Student: Which surface of the target, a bacterial DUF427 domain-containing protein, does this nanobody cover?

Target: MEKPVPRSTPRTPESVWDYPRPPVMREDDRDVRVECAGQVVAETRRALRVLETSHPPVFYIPPRDVRTELLFPAVAGRTWCEWKGSARYWDVIVGHDVRPRAAWSYPRPEPGYAPLAGFFAFYPSRMDRCTVDGEEVTAQEGDFYGGWITAEVRGPFKGAPGTQLW

Starting nanobody: QVQLVETGGGSVQAGDSLTLSCAASERISSFLYMGWYRQVPGKEREPVAALLLSGPYTNYADSVEGRFTISRDNAKNTMYLRMSSLKPEDTAVYYCAAKRPGLSVWDLDYWGQGTQVTVSS

Co-folded model of the target and the binder:
């Protein structure tokens, strides 16, 4: 795995159709930052970037780099991922501003994804601003998926209407 | 060492109401959040309701929304669960639990011993 120093230039273009299935994890040392209601909810240079065919990457942020006092357990619902196991969902709460089910985590992931245990991923569509090395992220379409689209990541992406079979 | 003690359980008929209390041995305002959980023998403990201690936010399991209300009284160091329109499927042991700031986010830090709620048809 390549470990680049903080970048002043864009990374090489990537097609999501070259990503593997089942998904793989890569260490990423870029500045990954999540903002909501005027607060930095999370910021790290030690994210795990998860790559899966047809999906923009998801960034999983280590818990020590997340303001976990802003996370409130979503009591309703859990989901199951064939590869990673059972997901727990979190509301993000900043003052009176509530973003329901805006983050998820795998507290006990399947063995092949053990490094993700306790890491948090955020829906860019439910936050005010998500960035990678200062570049503002575009959210993956679809209410269920939480992929982070940056300029080097090339689609077409699963999530838009008519892509259910991808 | 924090202690949580549930009271108010009992046997009732379908359609009845009960209020559970969870008394804490220290100020509940020092917790990040508190919640109610329930367990039917042979099944996993499941969350019922949660309450954020720094503000008014609460959330509920789909199966109890509109019927149960979580609340608190900081002066009495007590959290409540008002259960109305009770159904036989609400029969379970009910536990209160609390989470302190700065500890692992995955597990609740403190649990009560539980109180039995039985709802007859």
């Amino acid at each position: 795995m390549e470990k680049p120093v903080p970048r002043s230039t864009p990374r090489t273009p990537e097609s999501v159709w070259d990503y593997p299935r089942p998904p793989v994890m890569r260490e990423d040392d870029r500045d990954v930052r999540v903002e909501c209601a005027g607060q930095v909810v999370a910021e790290t240079r030690r994210a795990l970037r998860v790559l899966e065919t047809s999906h923009p990457p998801v960034f999983y942020i280590p818990p020590r780099d997340v303001r976990t006092e802003l996370l409130f357990p979503a009591v309703a619902g859990r989901t199951w991922c064939e590869w990673k196991g059972s997901a727990r969902y979190w509301d993000v709460i900043v003052g009176h501003d509530v973003r329901p089910r805006a983050a998820w985590s795998y507290p006990r992931p399947e063995p092949g994804y053990a490094p993700l245990a306790g890491f948090f991923a955020f829906y860019p569509s439910r936050m005010d601003r998500c960035t990678v090395d200062g570049e503002e992220v575009t959210a993956q379409e679809g209410d269920f998926y939480g992929g982070w689209i940056t300029a080097e990541v090339r689609g077409p992406f699963k999530g838009a209407p008519g892509t259910q079979l991808w | 060492q924090v202690q949580l003690v549930e009271t108010g359980g009992g046997s009732v008929q379908a359609g009845d109401s009960l209020t559970l209390s969870c008394a804490a041995s220290e100020r509940i305002s020092s917790f990040l959040y508190m919640g109610w959980y329930r367990q039917v023998p042979g099944k996993e403990r499941e969350p019922v309701a949660a309450l954020l201690l720094s503000g008014p936010y609460t959330n509920y399991a789909d199966s109890v929304e509109g019927r149960f209300t979580i609340s608190r009284d900081n002066a009495k160091n007590t959290m409540y669960l008002r259960m109305s329109s009770l159904k036989p499927e609400d029969t379970a042991v009910y536990y209160c639990a609390a989470k302190r700031p700065g500890l692992s986010v995955w597990d609740l830090d403190y649990w009560g011993q539980g109180t039995q709620v039985t709802v007859s048809s």

Tutor: Mostly strands, with neighbouring loops and a bit of helix. The binder's CDR1 and CDR2 lie around the target's F72, while CDR3 rests on the target's W90 and F120. Numbering runs sequentially along each chain. All structures and outcomes here are computed, not measured, so real binding may differ. Each round alters the template, the best design so far.

Student: Is predicted binding lower or higher after Y33L?

Tutor: Far lower, so the template stands. The binder's Y33 in CDR1 lies against the target's F72 and P73; with leucine, no reliable complex emerges. A flat ring may fit there in a way leucine cannot.

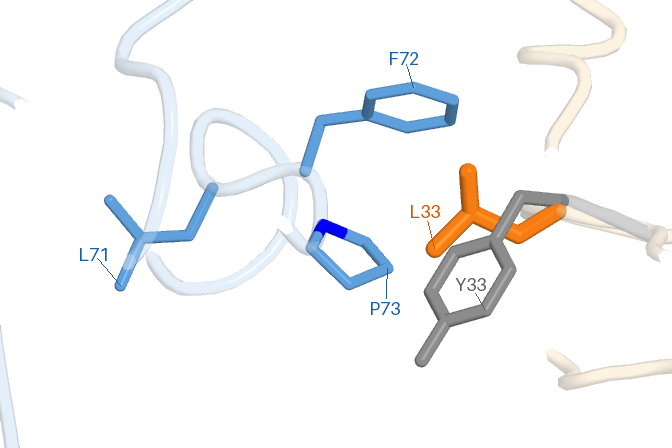
Y33L (old side chain gray, new orange) near the target's F72 and P73 (blue), overlaid on the template's pose. Dashes in these pictures mark polar contacts in a single prediction; some don't hold up in repeat predictions, and the text doesn't count them.

Student: I can only afford variants predicted to improve binding. Does L52Y+K99S+V105P qualify?

Tutor: It doesn't; predicted binding plunges, and the placement becomes uncertain. The binder's L52 touches the target's F72 and I93, and its V105 touches W90 and F120, while its K99 has no consistent partner. Either hydrophobic contact could be disrupted, but the replacements cannot be separated.

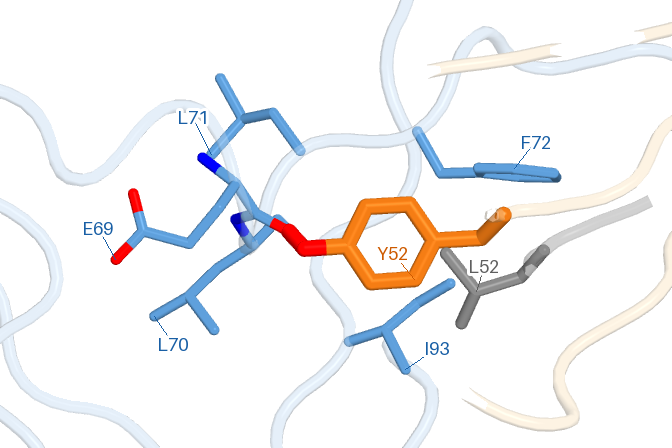
L52Y near the target's L71, F72 and I93.

Student: Should L51I count as a gain-of-binding variant?

Tutor: Yes, it is predicted to gain binding and becomes the template. Either side chain only grazes the target's F72, but the binder's N59 adds a hydrogen bond to the target's V75 backbone. The benefit may be indirect, through how CDR2 sits.

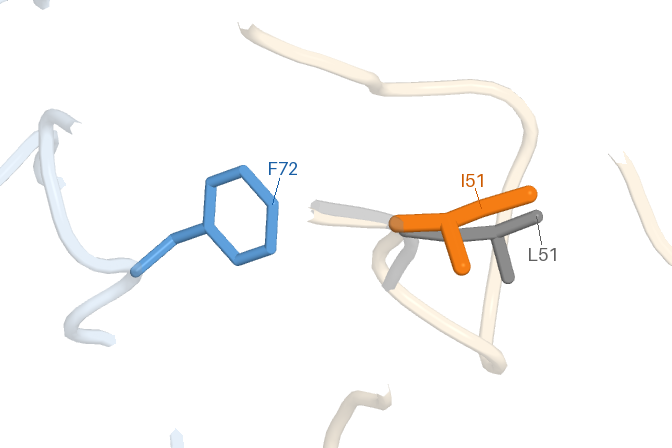
L51I beside the target's F72.

Student: Does L52V improve binding, or is it a liability?

Tutor: It's a severe predicted liability, leaving no credible pose. Valine is hydrophobic too, but one carbon shorter, and may not fill the space leucine occupies against the target's F72 and I93.

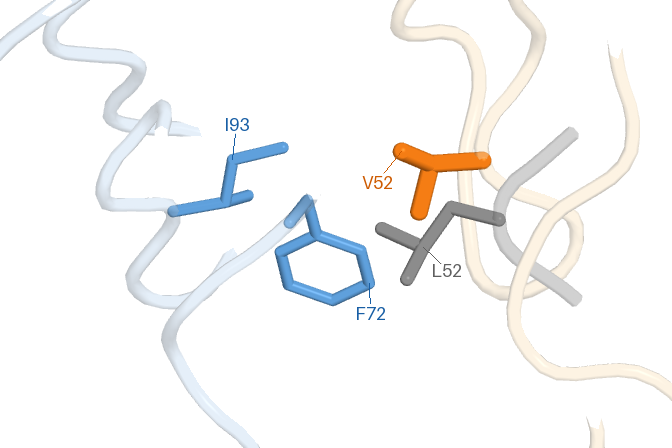
L52V near the target's F72 and I93.

Student: What does L32H do to affinity?

Tutor: It raises predicted affinity, and we keep it. The binder's L32 simply leans on the target's E69. Histidine retains that contact and hydrogen-bonds to the backbone of T68 and L71, so a polar ring seems to suit this helix edge. Elsewhere, the binder's L103 reaches the target's R64, and the bond to V75 disappears.

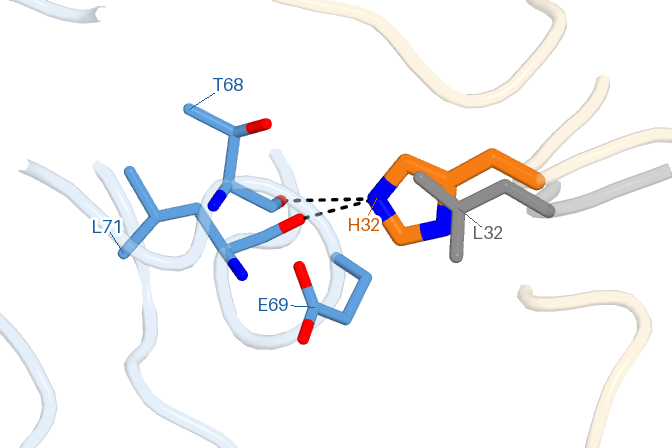
L32H with the target's T68, E69 and L71.

Student: Is binding lower or higher after I51L+L52G+L103R?

Tutor: Much lower by prediction, with no dependable pose. This undoes the isoleucine gain, removes a side chain from the target's F72, and puts a positive charge near the target's R64. Lost packing and repulsion are both plausible, but neither is isolated.

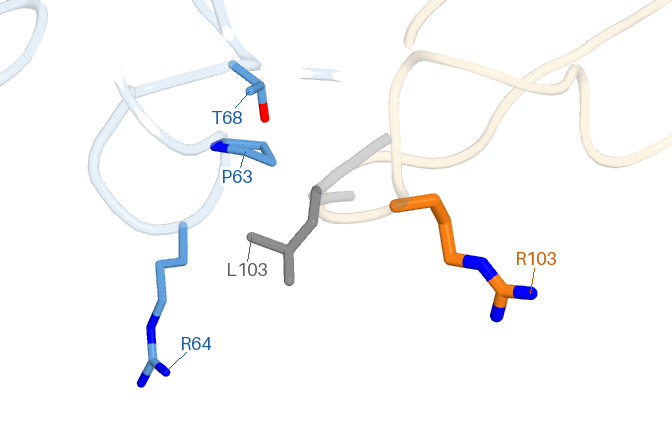
L103R overlaid on the template's pose, near the target's P63, R64 and T68.

Student: Does Y57V qualify for my budget?

Tutor: It doesn't; expected binding goes down. The binder's Y57 spans the target's F72, D91, I93 and V98, and hydrogen-bonds to D91. Valine reaches only F72 and I93, suggesting that length and a polar group both help.

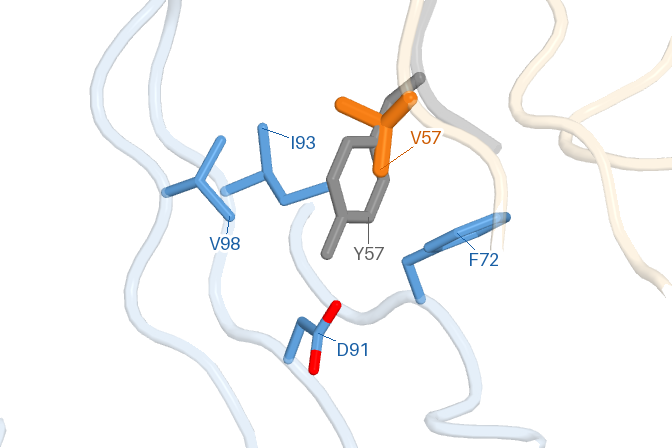
Y57V with the target's F72, D91, I93 and V98.

Student: Is L53M+V105I+W106F a gain-of-binding variant?

Tutor: Yes, it gains binding in the prediction, and all three carry forward. The binder's I105 adds the target's L71 to valine's contacts with T68, W90 and F120. Its F106 keeps tryptophan's contacts with the target's W90, S105, P107 and G118, picks up F120, and makes a backbone hydrogen bond to R88. Position 53 has no lasting contact either way. Snugger CDR3 packing may explain the gain, though no single replacement can claim it.

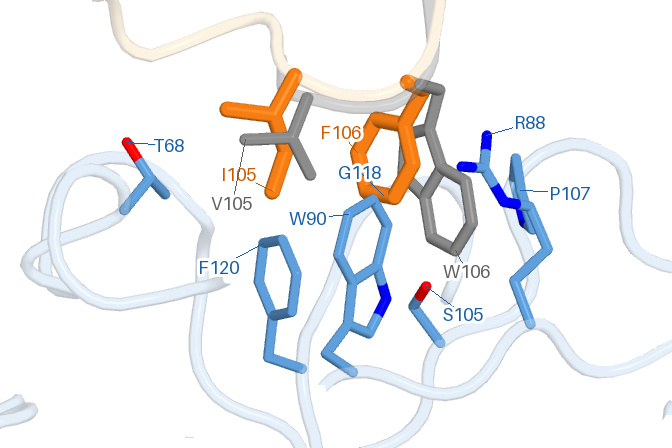
W106F+V105I near the target's T68, R88, W90 and F120.

Student: Is H32L+I105P+F106W an improvement or a liability?

Tutor: A predicted liability. The binder's L32 cannot make histidine's hydrogen bond to the target's L71 backbone. Proline touches only the target's F120, giving up T68, L71 and W90, and tryptophan packs like phenylalanine but loses the bond to R88. Any of these losses could contribute.

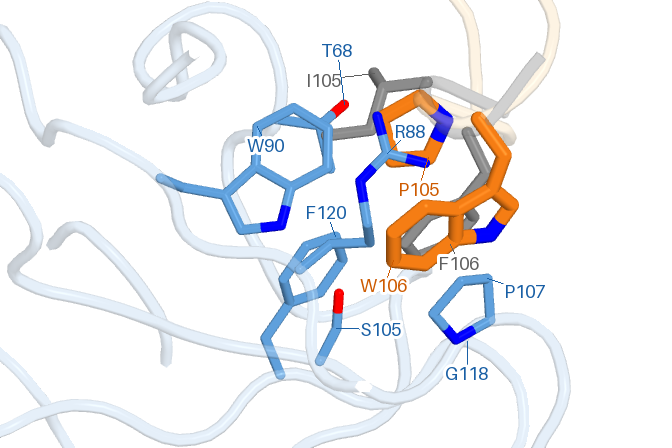
F106W+I105P near the target's T68, R88, W90 and F120.

Student: What does Y33I do to affinity?

Tutor: It reduces predicted affinity sharply. Isoleucine still touches the target's F72 and P73, so the contacts alone don't explain it. Together with the leucine result, it suggests that shape matters more here than being hydrophobic.

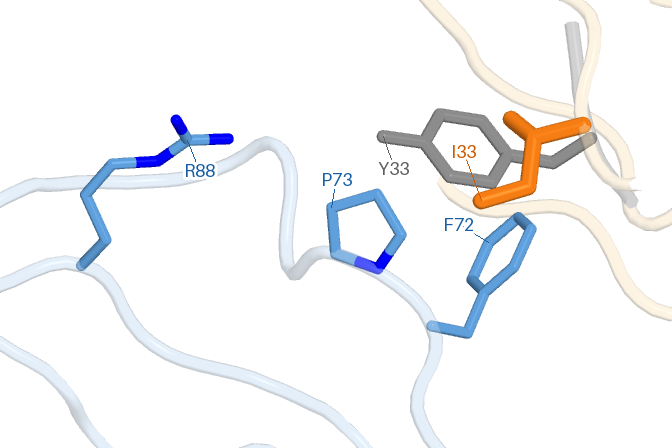
Y33I with the target's F72, P73 and R88.

Student: Lower or higher binding after Y57G+I105L+F106G?

Tutor: Far lower, as modelled, and the binder finds no settled position. The glycines strip one ring from the target's F72 and D91 patch and another from its W90 and F120 patch. That probably masks whatever leucine does.

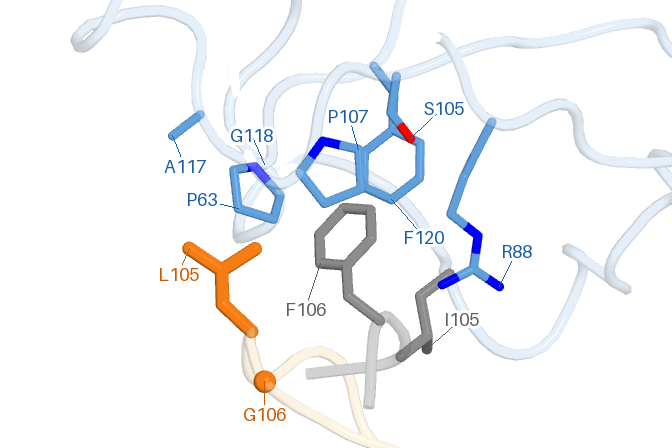
I105L+F106G overlaid on the template's pose, near the target's S105, P107, G118 and F120.

Student: Does A50I+Y57H+F106Y earn a place in my budget?

Tutor: It doesn't; predicted binding is about flat, so the template stays. The binder's I50 extends from the target's F72 to P73 and V75. Its H57 keeps the hydrogen bond to D91 but loses V98. Its Y106 trades the R88 bond for bonds to the target's S105 and G118 backbone. Gains and losses may cancel.

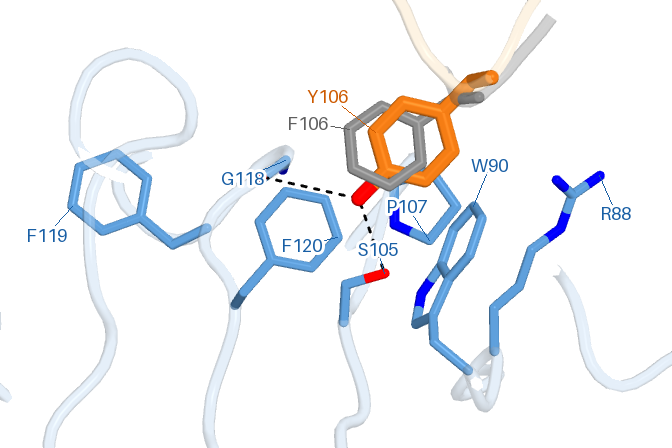
F106Y with the target's R88, W90, S105 and G118.

Student: Should Y57F+G102K+I105F be considered a gain?

Tutor: No, it is predicted to lose binding heavily, with no trustworthy pose. The binder's F57 lacks a hydroxyl for the target's D91. Lysine may distort the loop where the binder's G102 backbone bonds to the target's T68, and F105 may crowd isoleucine's niche. The cause remains unresolved.

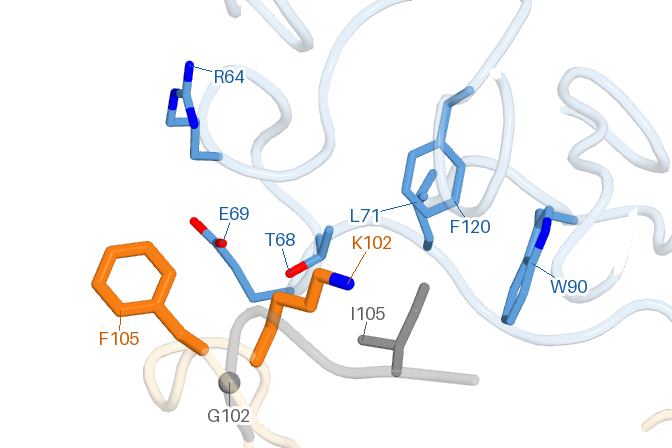
I105F+G102K overlaid on the template's pose, near the target's T68, L71, W90 and F120.

Student: Does Y33N help, or is it a liability?

Tutor: It's a liability in the prediction. Asparagine keeps the target's F72 but loses P73, although the binder's H32 gains a hydrogen bond to the target's E69 backbone. The missing ring may again matter, but why asparagine costs less than leucine or isoleucine is unclear.

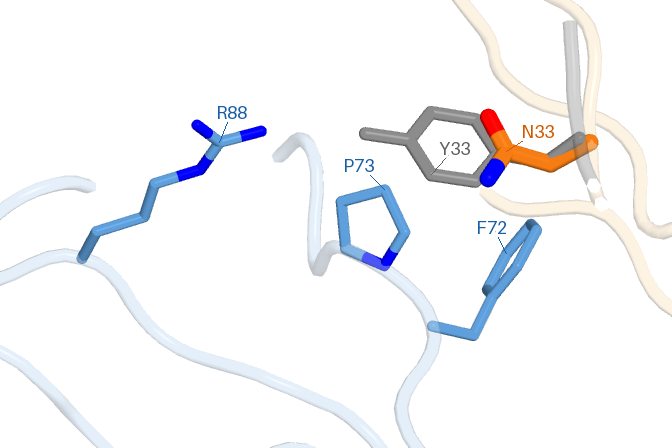
Y33N with the target's F72, P73 and R88.

Student: What happens to affinity with Y33F+R100A+L103S?

Tutor: Predicted affinity rises, making this the template. The binder's F33 still covers the target's F72 and P73, so the hydroxyl appears dispensable. Position 100 has no stable partner before or after, serine gives up leucine's contact with the target's R64, and the binder's H32 adds a bond to the target's E69 backbone. Which replacement drives the gain is unknown.

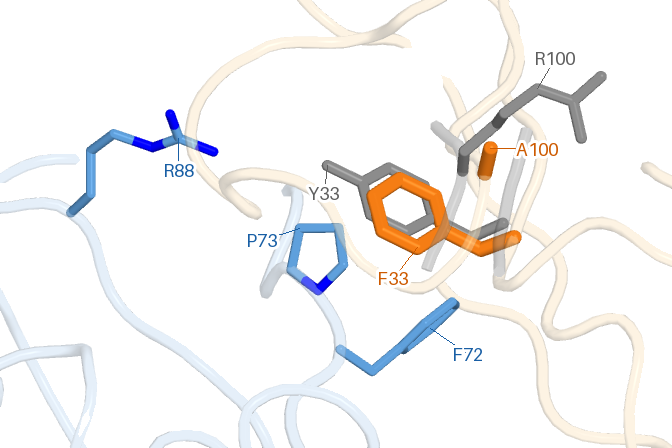
Y33F+R100A near the target's F72, P73 and R88.

Student: Is binding lower or higher after N59Y?

Tutor: Predicted binding is far lower, with no convincing complex. The binder's N59 nestles against the target's F72 and V75, hydrogen-bonding to D91 and the P73 backbone. Tyrosine is probably too bulky to reproduce that arrangement.

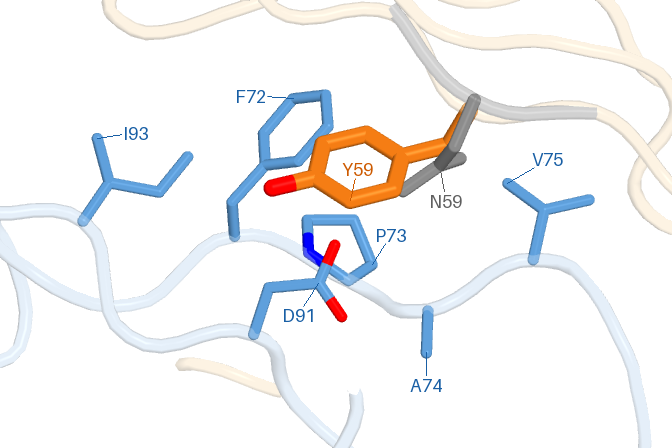
N59Y overlaid on the template's pose, near the target's F72, P73, V75 and D91.

Student: Does L52I qualify for the budget?

Tutor: It doesn't; computed binding is essentially unchanged, and leucine stays. Isoleucine holds the target's F72 but not I93, and the binder's N59 also slips off F72. Since valine fares so much worse, side-chain size may matter more than branching or the I93 contact.

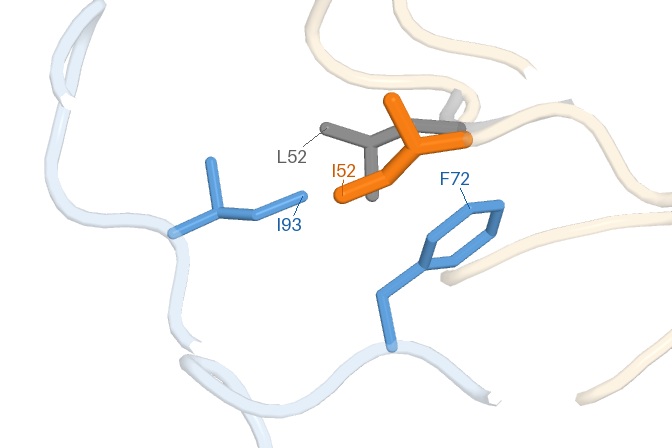
L52I with the target's F72 and I93.

Student: Which design comes out best overall?

Tutor: The one carrying L32H+Y33F+L51I+L53M+R100A+L103S+V105I+W106F. It is predicted to bind far better than the start, with a confidently modelled interface.

Final nanobody: QVQLVETGGGSVQAGDSLTLSCAASERISSFHFMGWYRQVPGKEREPVAAILMSGPYTNYADSVEGRFTISRDNAKNTMYLRMSSLKPEDTAVYYCAAKAPGSSIFDLDYWGQGTQVTVSS

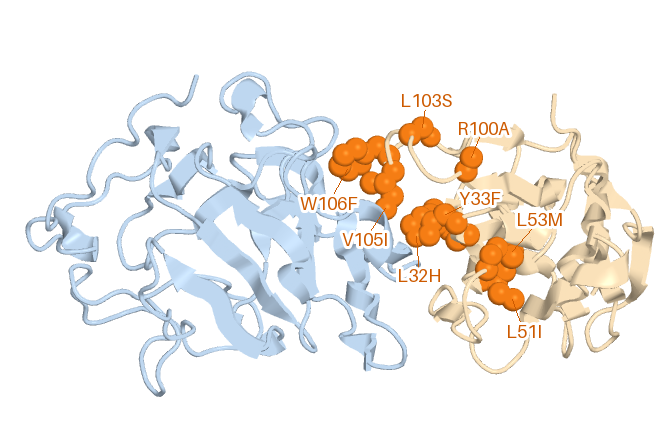
The final complex, with the target pale blue, the binder pale orange and side chains differing from the start as orange spheres.

Student: So what does this target want from a binder?

Tutor: The predictions favor covering two hydrophobic patches, with hydrogen bonds at their edges. Around the target's F72, they favor an aromatic ring at binder position 33, a leucine-sized side chain at 52, and isoleucine just behind at 51. The binder's Y57 and N59 add packing and bond to the target's D91, while histidine at binder position 32 engages the target backbone around E69 and L71.

On the target's W90 and F120, the favored pairing is isoleucine at binder position 105 with phenylalanine at 106, though that evidence comes from combined replacements.

The predictions argue against leucine, isoleucine or asparagine at binder position 33, valine at 52 or 57, and tyrosine at 59. Combinations putting glycine at 52, 57 or 106, or proline at 105, also fare poorly, so it seems wise to preserve the side chains that fill these patches.